Side-chain substitutions in a minibinder against an actinomycete phosphohydrolase

The target is a phosphohydrolase from Actinomycetes, or possibly one domain of it: MSGNLGAPQVAAASLHDIGYAPALAHTGFHPLDGARWLQDQGVEERLVCLVAHHTAALVEAQRRGLRAELEEFCFEDSEVTDALWYADLTSSPIGEAVDVDTRLGEILVRYGPGTVVFDSITQARPGLEAAVRRVEGRLAALNRR

The starting design is a helical minibinder of 87 residues: MVKEFIEFLLDQLNKYGDPDQKKNFKKYVKVYEATGSSDSIILGLLMFLFFSKVLSKKFKKKLSEKKKDEIYEEMLKLFNKFIKENK

A model of the two together, with the target as the first chain:
Amino acid sequence: MSGNLGAPQVAAASLHDIGYAPALAHTGFHPLDGARWLQDQGVEERLVCLVAHHTAALVEAQRRGLRAELEEFCFEDSEVTDALWYADLTSSPIGEAVDVDTRLGEILVRYGPGTVVFDSITQARPGLEAAVRRVEGRLAALNRR
Amino acid sequence: MVKEFIEFLLDQLNKYGDPDQKKNFKKYVKVYEATGSSDSIILGLLMFLFFSKVLSKKFKKKLSEKKKDEIYEEMLKLFNKFIKENK
């Protein structure tokens, strides 16, 4: 029997580690890896770029020395970007509902002051909160029809 | 059309997810509607990213790694098919 289980199992393990889940729960180190993986799968460039920059990933990339690598993917300043960041910031690591302050606070406690993640979230927080407020405003406008 | 993709994801949530995950799924459909975009690719991306989070963390049913990989590969195939059909 062909016992070549290494390649599929390695790919399967890599899929779970790629970080299509929110980068903030896992220090955001997966936005670049996830984007590159999607690109290799032939995903359209706009979508790959939206994944690469989700949840203000550039702030963390800069502190990790990966700014140039992440900037290979275009940043889109749009309602779509706001929506993606909102979804990431209002769901727990397993997809349960959470408000943005609770989510960010949990991350800051988990990583502690002086870490890359803590400093990145602290720096990005005003922009992250602004994106959430914009989405909430759009939802309120939609409900007023 | 994104319909086949979304139905696959909802089927997986019905089998292995919890009610709160399904509630969030529906909330993010409304978030897509609030963008004002008519581009269904955006809905697909939003749901792809959300479900990738759910799948990369433990589902409530504690699926084997092999089963999770099978679900992920099918999710990716359907997502790619959807992207291709909307070009």

The target's site centres on a nonpolar helical surface that includes Leu47, Leu50, Val80 and Leu84. Around it lie Asp88, a loop from Ser91 to Ala97, and a flank bearing Leu15, His16, Trp37 and Gln41. The binder presents its second, third and fourth helices. All structures and binding outcomes here are computed predictions, not measurements. Each round modifies the parent sequence, the best design up to that point.

Round 1 changes the binder's Ala34 to Asp and Leu46 to Ala, and the variant is predicted to bind far worse. Ala34 rests against target Arg138 and Leu139, whereas Asp lies against Leu142 and forms no salt bridge with the arginine. Ala46 hardly reaches target Leu84, which the leucine covered. The binder shifts, and lost packing at either position could be responsible.

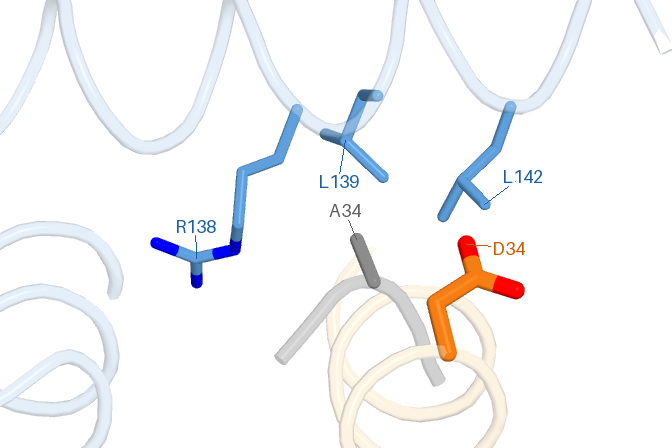
Ala34 to Asp near target Arg138, Leu139 and Leu142, with the old side chain gray, the new one orange and target residues blue. Here and below, any dashes link polar atoms that lie close in one sampled model; the text goes by what most predictions agree on, which may be fewer bonds.

Round 2 combines Lys53 to Val, Ser56 to Arg and Phe79 to Leu, giving a design predicted to bind worse. The binder's Lys53 forms a salt bridge with target Asp88 and hydrogen bonds to Ser91 and the nearby backbone, none of which a valine side chain can do. Arg56 finds target Ser14, but Leu79 loses the phenylalanine's contact with target Leu47.

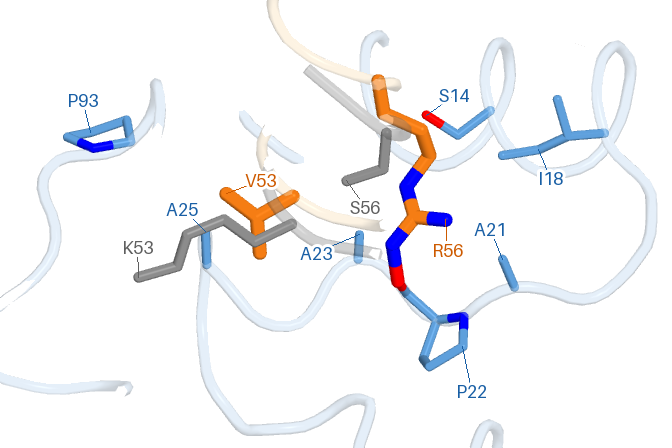
Lys53 to Val and Ser56 to Arg, with target Ser14, Ala21, Pro22 and Pro93.

In round 3, Leu76 to Lys leaves predicted binding about the same. The binder's leucine lies against target Trp37, while the lysine has no stable partner, so this contact appears to contribute little. The starting design remains the parent sequence.

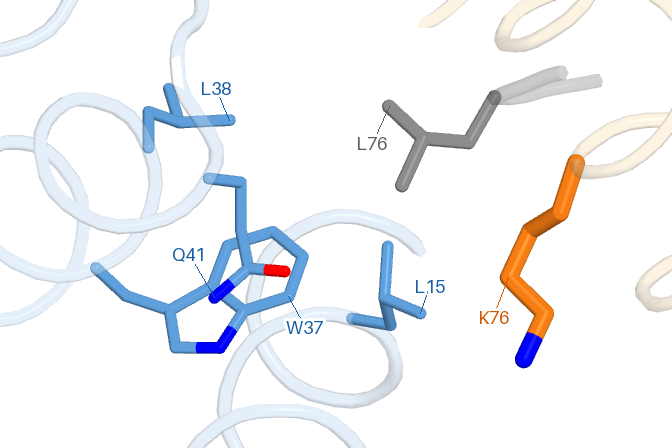
Leu76 to Lys beside target Trp37, Leu38 and Gln41.

With Asn24 to Leu in round 4, the binder is predicted to bind better. Its asparagine hydrogen-bonds to the backbone of target Gly95 and Glu96, whereas leucine packs against Glu96 and Ala97. The pose adjusts: binder Asp18 and Asp20 move away from the like charge of Glu96, and binder Lys57 forms a salt bridge with it. Exposed hydrogen bonds compete with water, so nonpolar packing and better charge placement may be worth more here. Leu24 enters the parent sequence.

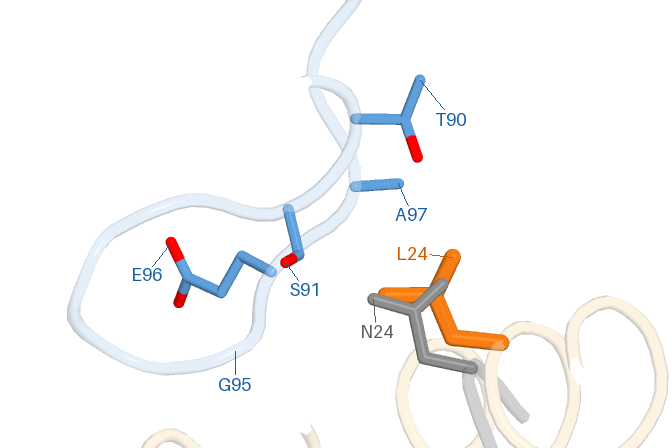
Asn24 to Leu against target Gly95, Glu96 and Ala97.

Round 5 pairs Gln21 to Ser with Thr35 to Ile, and the result is predicted to bind much worse. The binder's Gln21 only grazes the target loop, and serine has no lasting contact there. Thr35 sits on target Glu79 and Val80, but the larger isoleucine meets Ala83 instead. In the shifted pose, binder Tyr28 loses its contacts with target Tyr86 and the Thr90 side chain, suggesting that the second helix is less well seated.

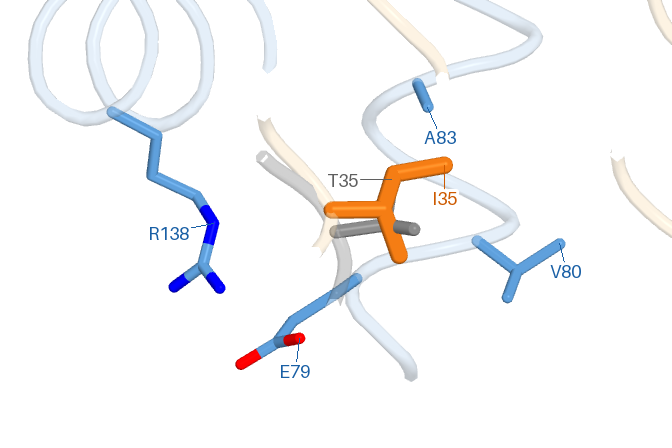
Thr35 to Ile among target Glu79, Val80 and Ala83.

Round 6 substitutes Ile41 to Leu, with essentially no change in predicted binding. Both isomers pack against target Leu47, so the position seems indifferent to where the side chain branches. The parent sequence keeps isoleucine.

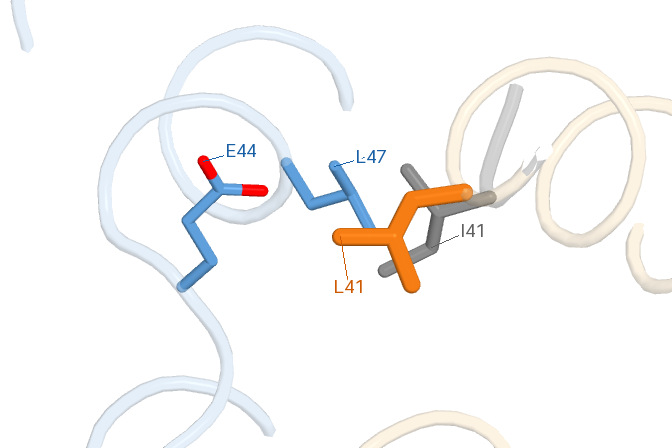
Ile41 to Leu next to target Glu44 and Leu47.

Round 7 brings Leu45 to Glu, Phe48 to Ile and Leu49 to Glu, a combination predicted to bind far worse. The binder's Leu45 nests among target Leu47, Leu50 and Leu84, and glutamate keeps only Leu47 of these. Both new glutamates hydrogen-bond to target His16, but Glu49 also approaches the like charge of target Asp88. Position 48 makes only glancing contact before and after. The new bonds probably cannot repay the cost of stripping water from carboxylates at a nonpolar surface.

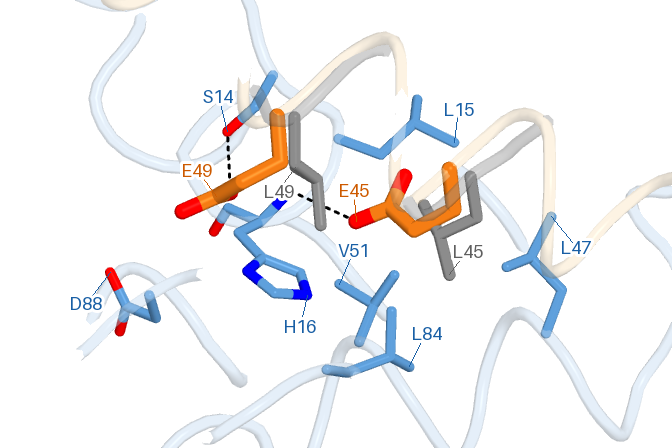
Leu45 to Glu and Leu49 to Glu, with target His16, Leu47, Leu84 and Asp88.

After Lys30 to Glu, Leu46 to Arg and Ile83 to Tyr in round 8, the design is predicted to bind much worse. Arg46 still touches target Leu84 and gains a salt bridge with Asp88, and Glu30 settles against target Leu139. However, Tyr83 gives up target Leu47, and as the binder moves, its Ile42 leaves target Val80 and its Leu45 leaves Leu84. The added ion pair apparently does not offset the disturbed packing.

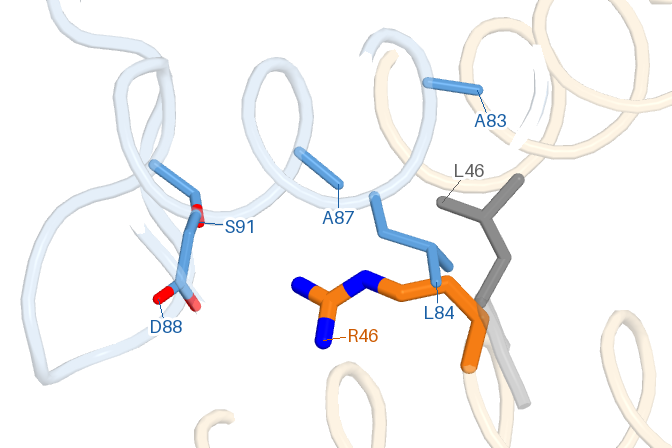
Leu46 to Arg near target Leu84, Ala87 and Asp88.

The round 9 variant, Glu33 to Val with Leu45 to Ile, is predicted to bind worse. Val33 packs on target Leu142, which the glutamate only brushed, and Ile45 touches the same target leucines as Leu45. These local contacts do not explain the decline. The pose does shift, costing binder Ser56 its hydrogen bond to target Pro93 and binder Lys57 its salt bridge with target Glu96.

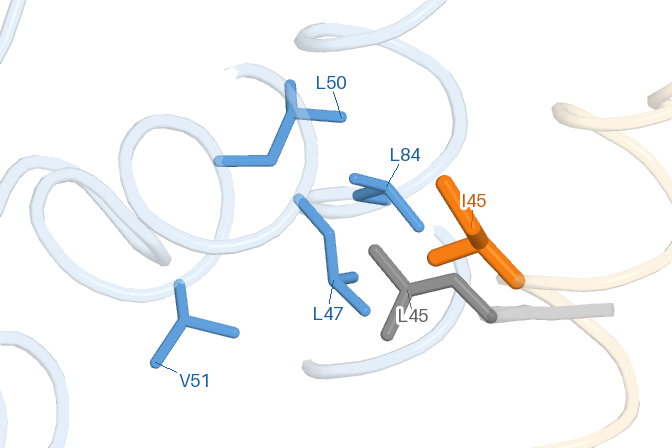
Leu45 to Ile among target Leu47, Leu50, Val51 and Leu84.

Round 10 introduces Lys68 to Ala, Tyr72 to Trp and Asn80 to Lys, and this design is predicted to bind better. The binder's Tyr72 barely reaches target His16, whereas the broader tryptophan ring packs on Leu15 and Tyr20. Lys80 lies along target Gln41 and hydrogen-bonds to it, where the shorter asparagine had no steady partner. Position 68 stays clear of the target. The fourth helix seems better engaged, although this round cannot apportion the credit. All three substitutions join the parent sequence.

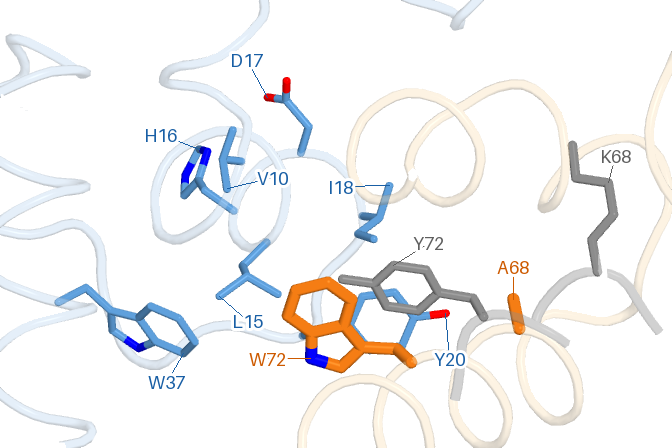
Tyr72 to Trp and Lys68 to Ala, with target Leu15, His16, Tyr20 and Trp37.

In round 11, Ile41 to Ala and Lys66 to Glu yield a design predicted to bind better. Alanine retains the contact with target Leu47, and position 66 has no steady target contact in either form. Binder Ile83 gains packing on target Val43, perhaps because the smaller residue at 41 leaves room, but the contacts give no firm explanation. Both substitutions are carried forward.

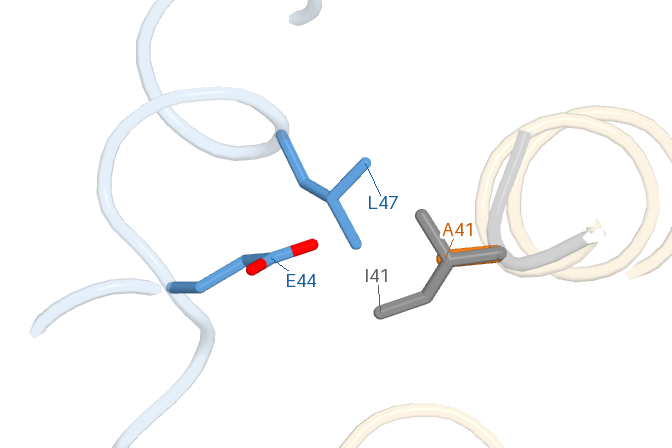
Ile41 to Ala next to target Glu44 and Leu47.

Round 12 makes Asp39 to Asn, Phe48 to Arg and Ile83 to Phe, and the binder is predicted to bind far worse. Neutralizing Asp39 removes its repulsion with target Glu44 but also its salt bridge with Arg46. Arg48 abandons the phenylalanine's packing on target Ile18, while Phe83 keeps the isoleucine's partners, target Val43 and Leu47. The lost salt bridge and the lost aromatic contact are both plausible causes.

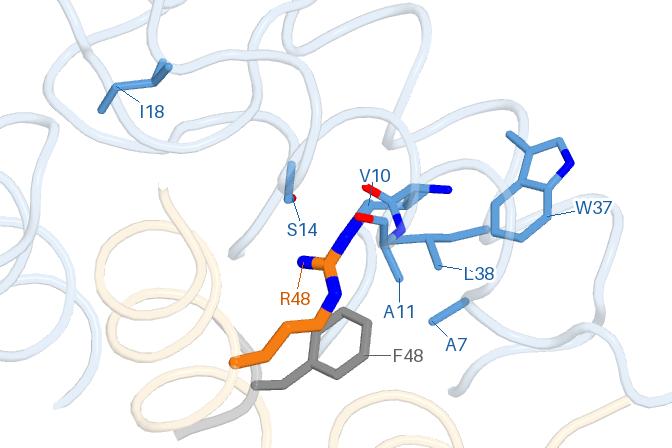
Phe48 to Arg near target Ser14, Ile18 and Trp37.

Lys80 to Glu, alone in round 13, is predicted to bind worse. The glutamate scarcely touches target Gln41, losing the lysine's packing and hydrogen bond, and binder Lys60 also loses its salt bridge with target Glu96. This isolated substitution suggests that a long, positively charged hydrogen-bond donor suits position 80.

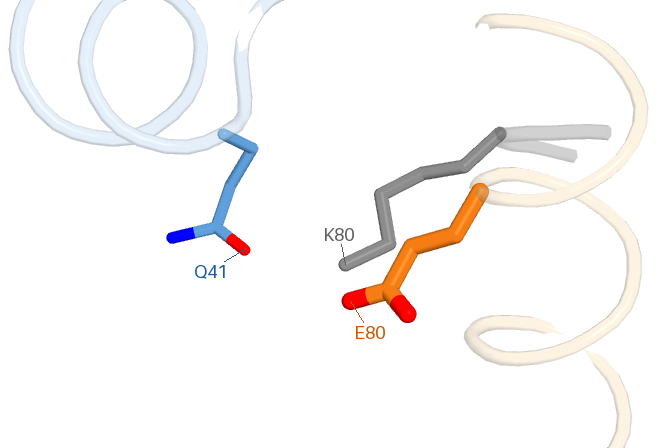
Lys80 to Glu beside target Gln41.

Round 14 joins Lys53 to Ile, Lys60 to Arg and Glu65 to Met in a variant predicted to bind much worse. Ile53 forfeits the lysine's bonds to target Asp88 and Ser91 and only skims Ile94 and Gly95. Arg60, though still positive, does not keep the salt bridge with target Glu96, and position 65 has little contact either way. The binder shifts, and as in round 2, the loss of the Lys53 network is a likely contributor.

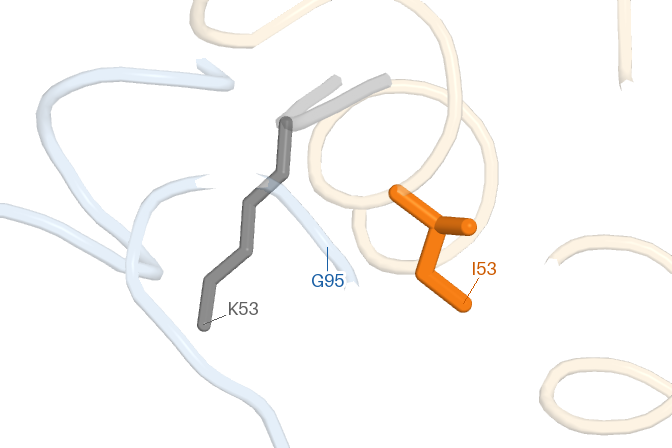
Lys53 to Ile near target Gly95, with the old binder laid onto the new pose.

With Ile42 to Lys, Leu46 to Glu and Ile83 to Leu, the round 15 design is predicted to bind far worse. In the parent sequence, Ile42 covers target Val80, Leu46 covers Leu84, and Ile83 meets Val43 and Leu47. The variant cannot be placed reliably on the target, so its contacts are unknown. Charges facing the nonpolar centre are the likeliest cause.

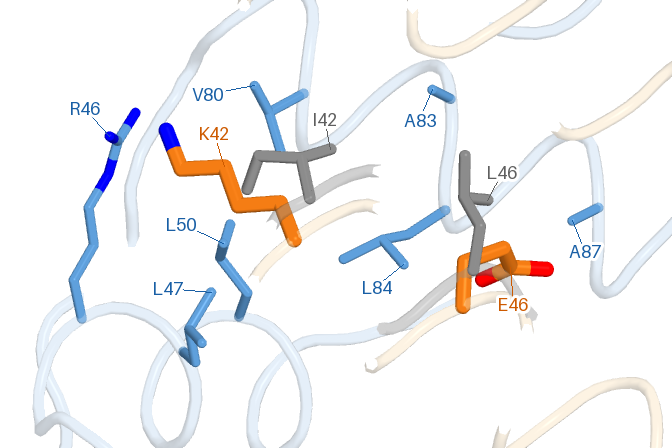
Ile42 to Lys and Leu46 to Glu, with target Leu47, Val80 and Leu84.

Round 16 tries Leu24 to Trp and Ser56 to Val, which together are predicted to bind worse. Tryptophan meets the same target residues as leucine, Glu96 and Ala97, while position 56 moves from target His16 to Tyr20. Binder Tyr28 and Val31 lose contact with target Tyr86 and Val135, respectively, and binder Lys53 loses its bond to the Asp88 backbone. Added bulk may be displacing these neighbours.

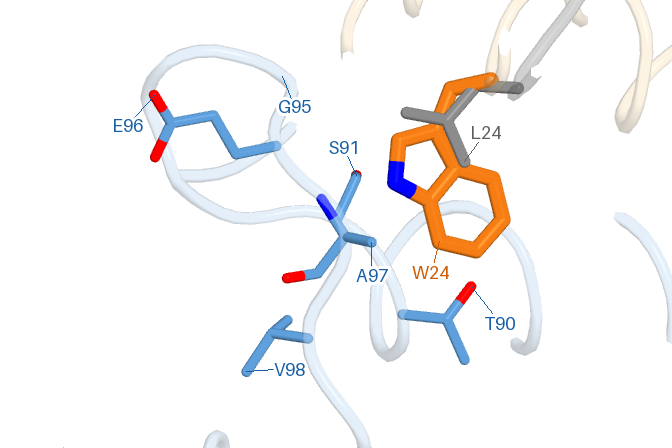
Leu24 to Trp against target Gly95, Glu96 and Ala97.

Round 17 changes Lys27 to Ser, Lys30 to Tyr and Leu55 to Glu, and the outcome is a design predicted to bind far worse. Serine loses the packing of the long lysine chain on target Tyr86. Tyr30, like the lysine, only brushes target Leu139 and Leu142, and Glu55 makes a new contact with target His16. The pose shifts and binder Tyr28 also leaves Tyr86, so weaker support for the second helix may be involved.

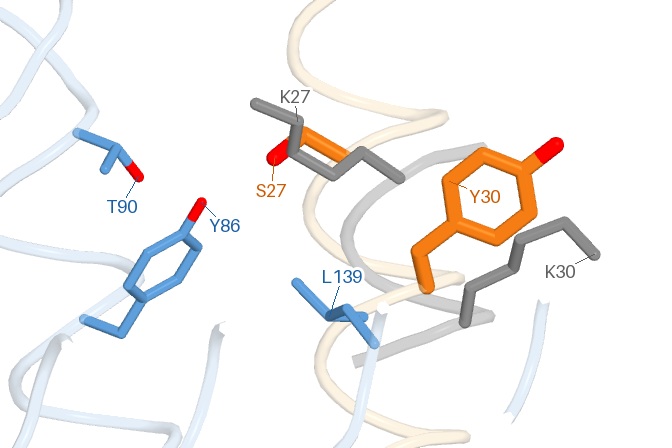
Lys30 to Tyr and Lys27 to Ser, with target Tyr86, Thr90 and Leu139.

The best design comes from round 11 and carries Leu24, Ala41, Glu66, Ala68, Trp72 and Lys80. It is predicted to bind far better than the starting design, with a confidently modelled interface. Its sequence is: MVKEFIEFLLDQLNKYGDPDQKKLFKKYVKVYEATGSSDSAILGLLMFLFFSKVLSKKFKKKLSEEKADEIWEEMLKLFKKFIKENK

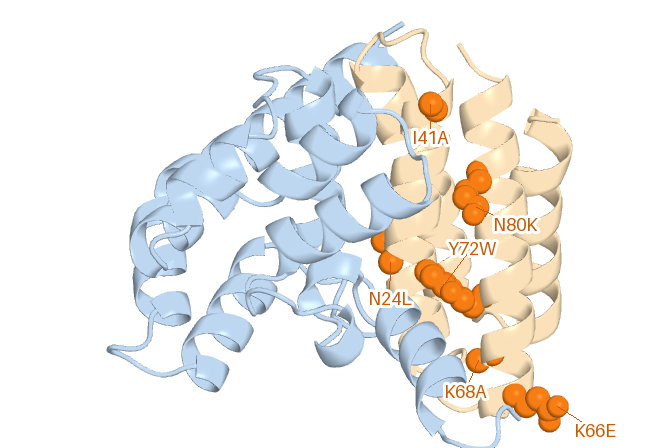
The final complex, with the target pale blue, the binder pale orange and the side chains that differ from the start as orange spheres.

The predictions favor a nonpolar centre, with binder Ile42, Leu45 and Leu46 covering target Val80, Leu47, Leu50 and Leu84, and Ile83 and Phe48 reaching target Val43 and Ile18. Along the second helix they favor leucine at 24 against the target loop, Lys27 and Tyr28 on target Tyr86, and the compact Val31, Ala34 and Thr35. Trp72 on target Leu15 and Trp37 belongs to an improved combination, while position 41 accepts aliphatic residues as small as alanine and position 76 tolerates lysine.

Around this centre, the favored design places charges where they have partners: binder Lys53 with target Asp88 and Ser91, Lys60 with target Glu96, Asp39 with target Arg46, and Lys80 with target Gln41. The predictions argue against charges at binder positions 42, 45 and 46, branched nonpolar residues at 53, glutamate at 80 and, more tentatively, extra bulk at 24 or 35. Only the preferences for leucine over asparagine at 24 and lysine over glutamate at 80 rest on single substitutions. The others are inferred from combinations and modelled contacts.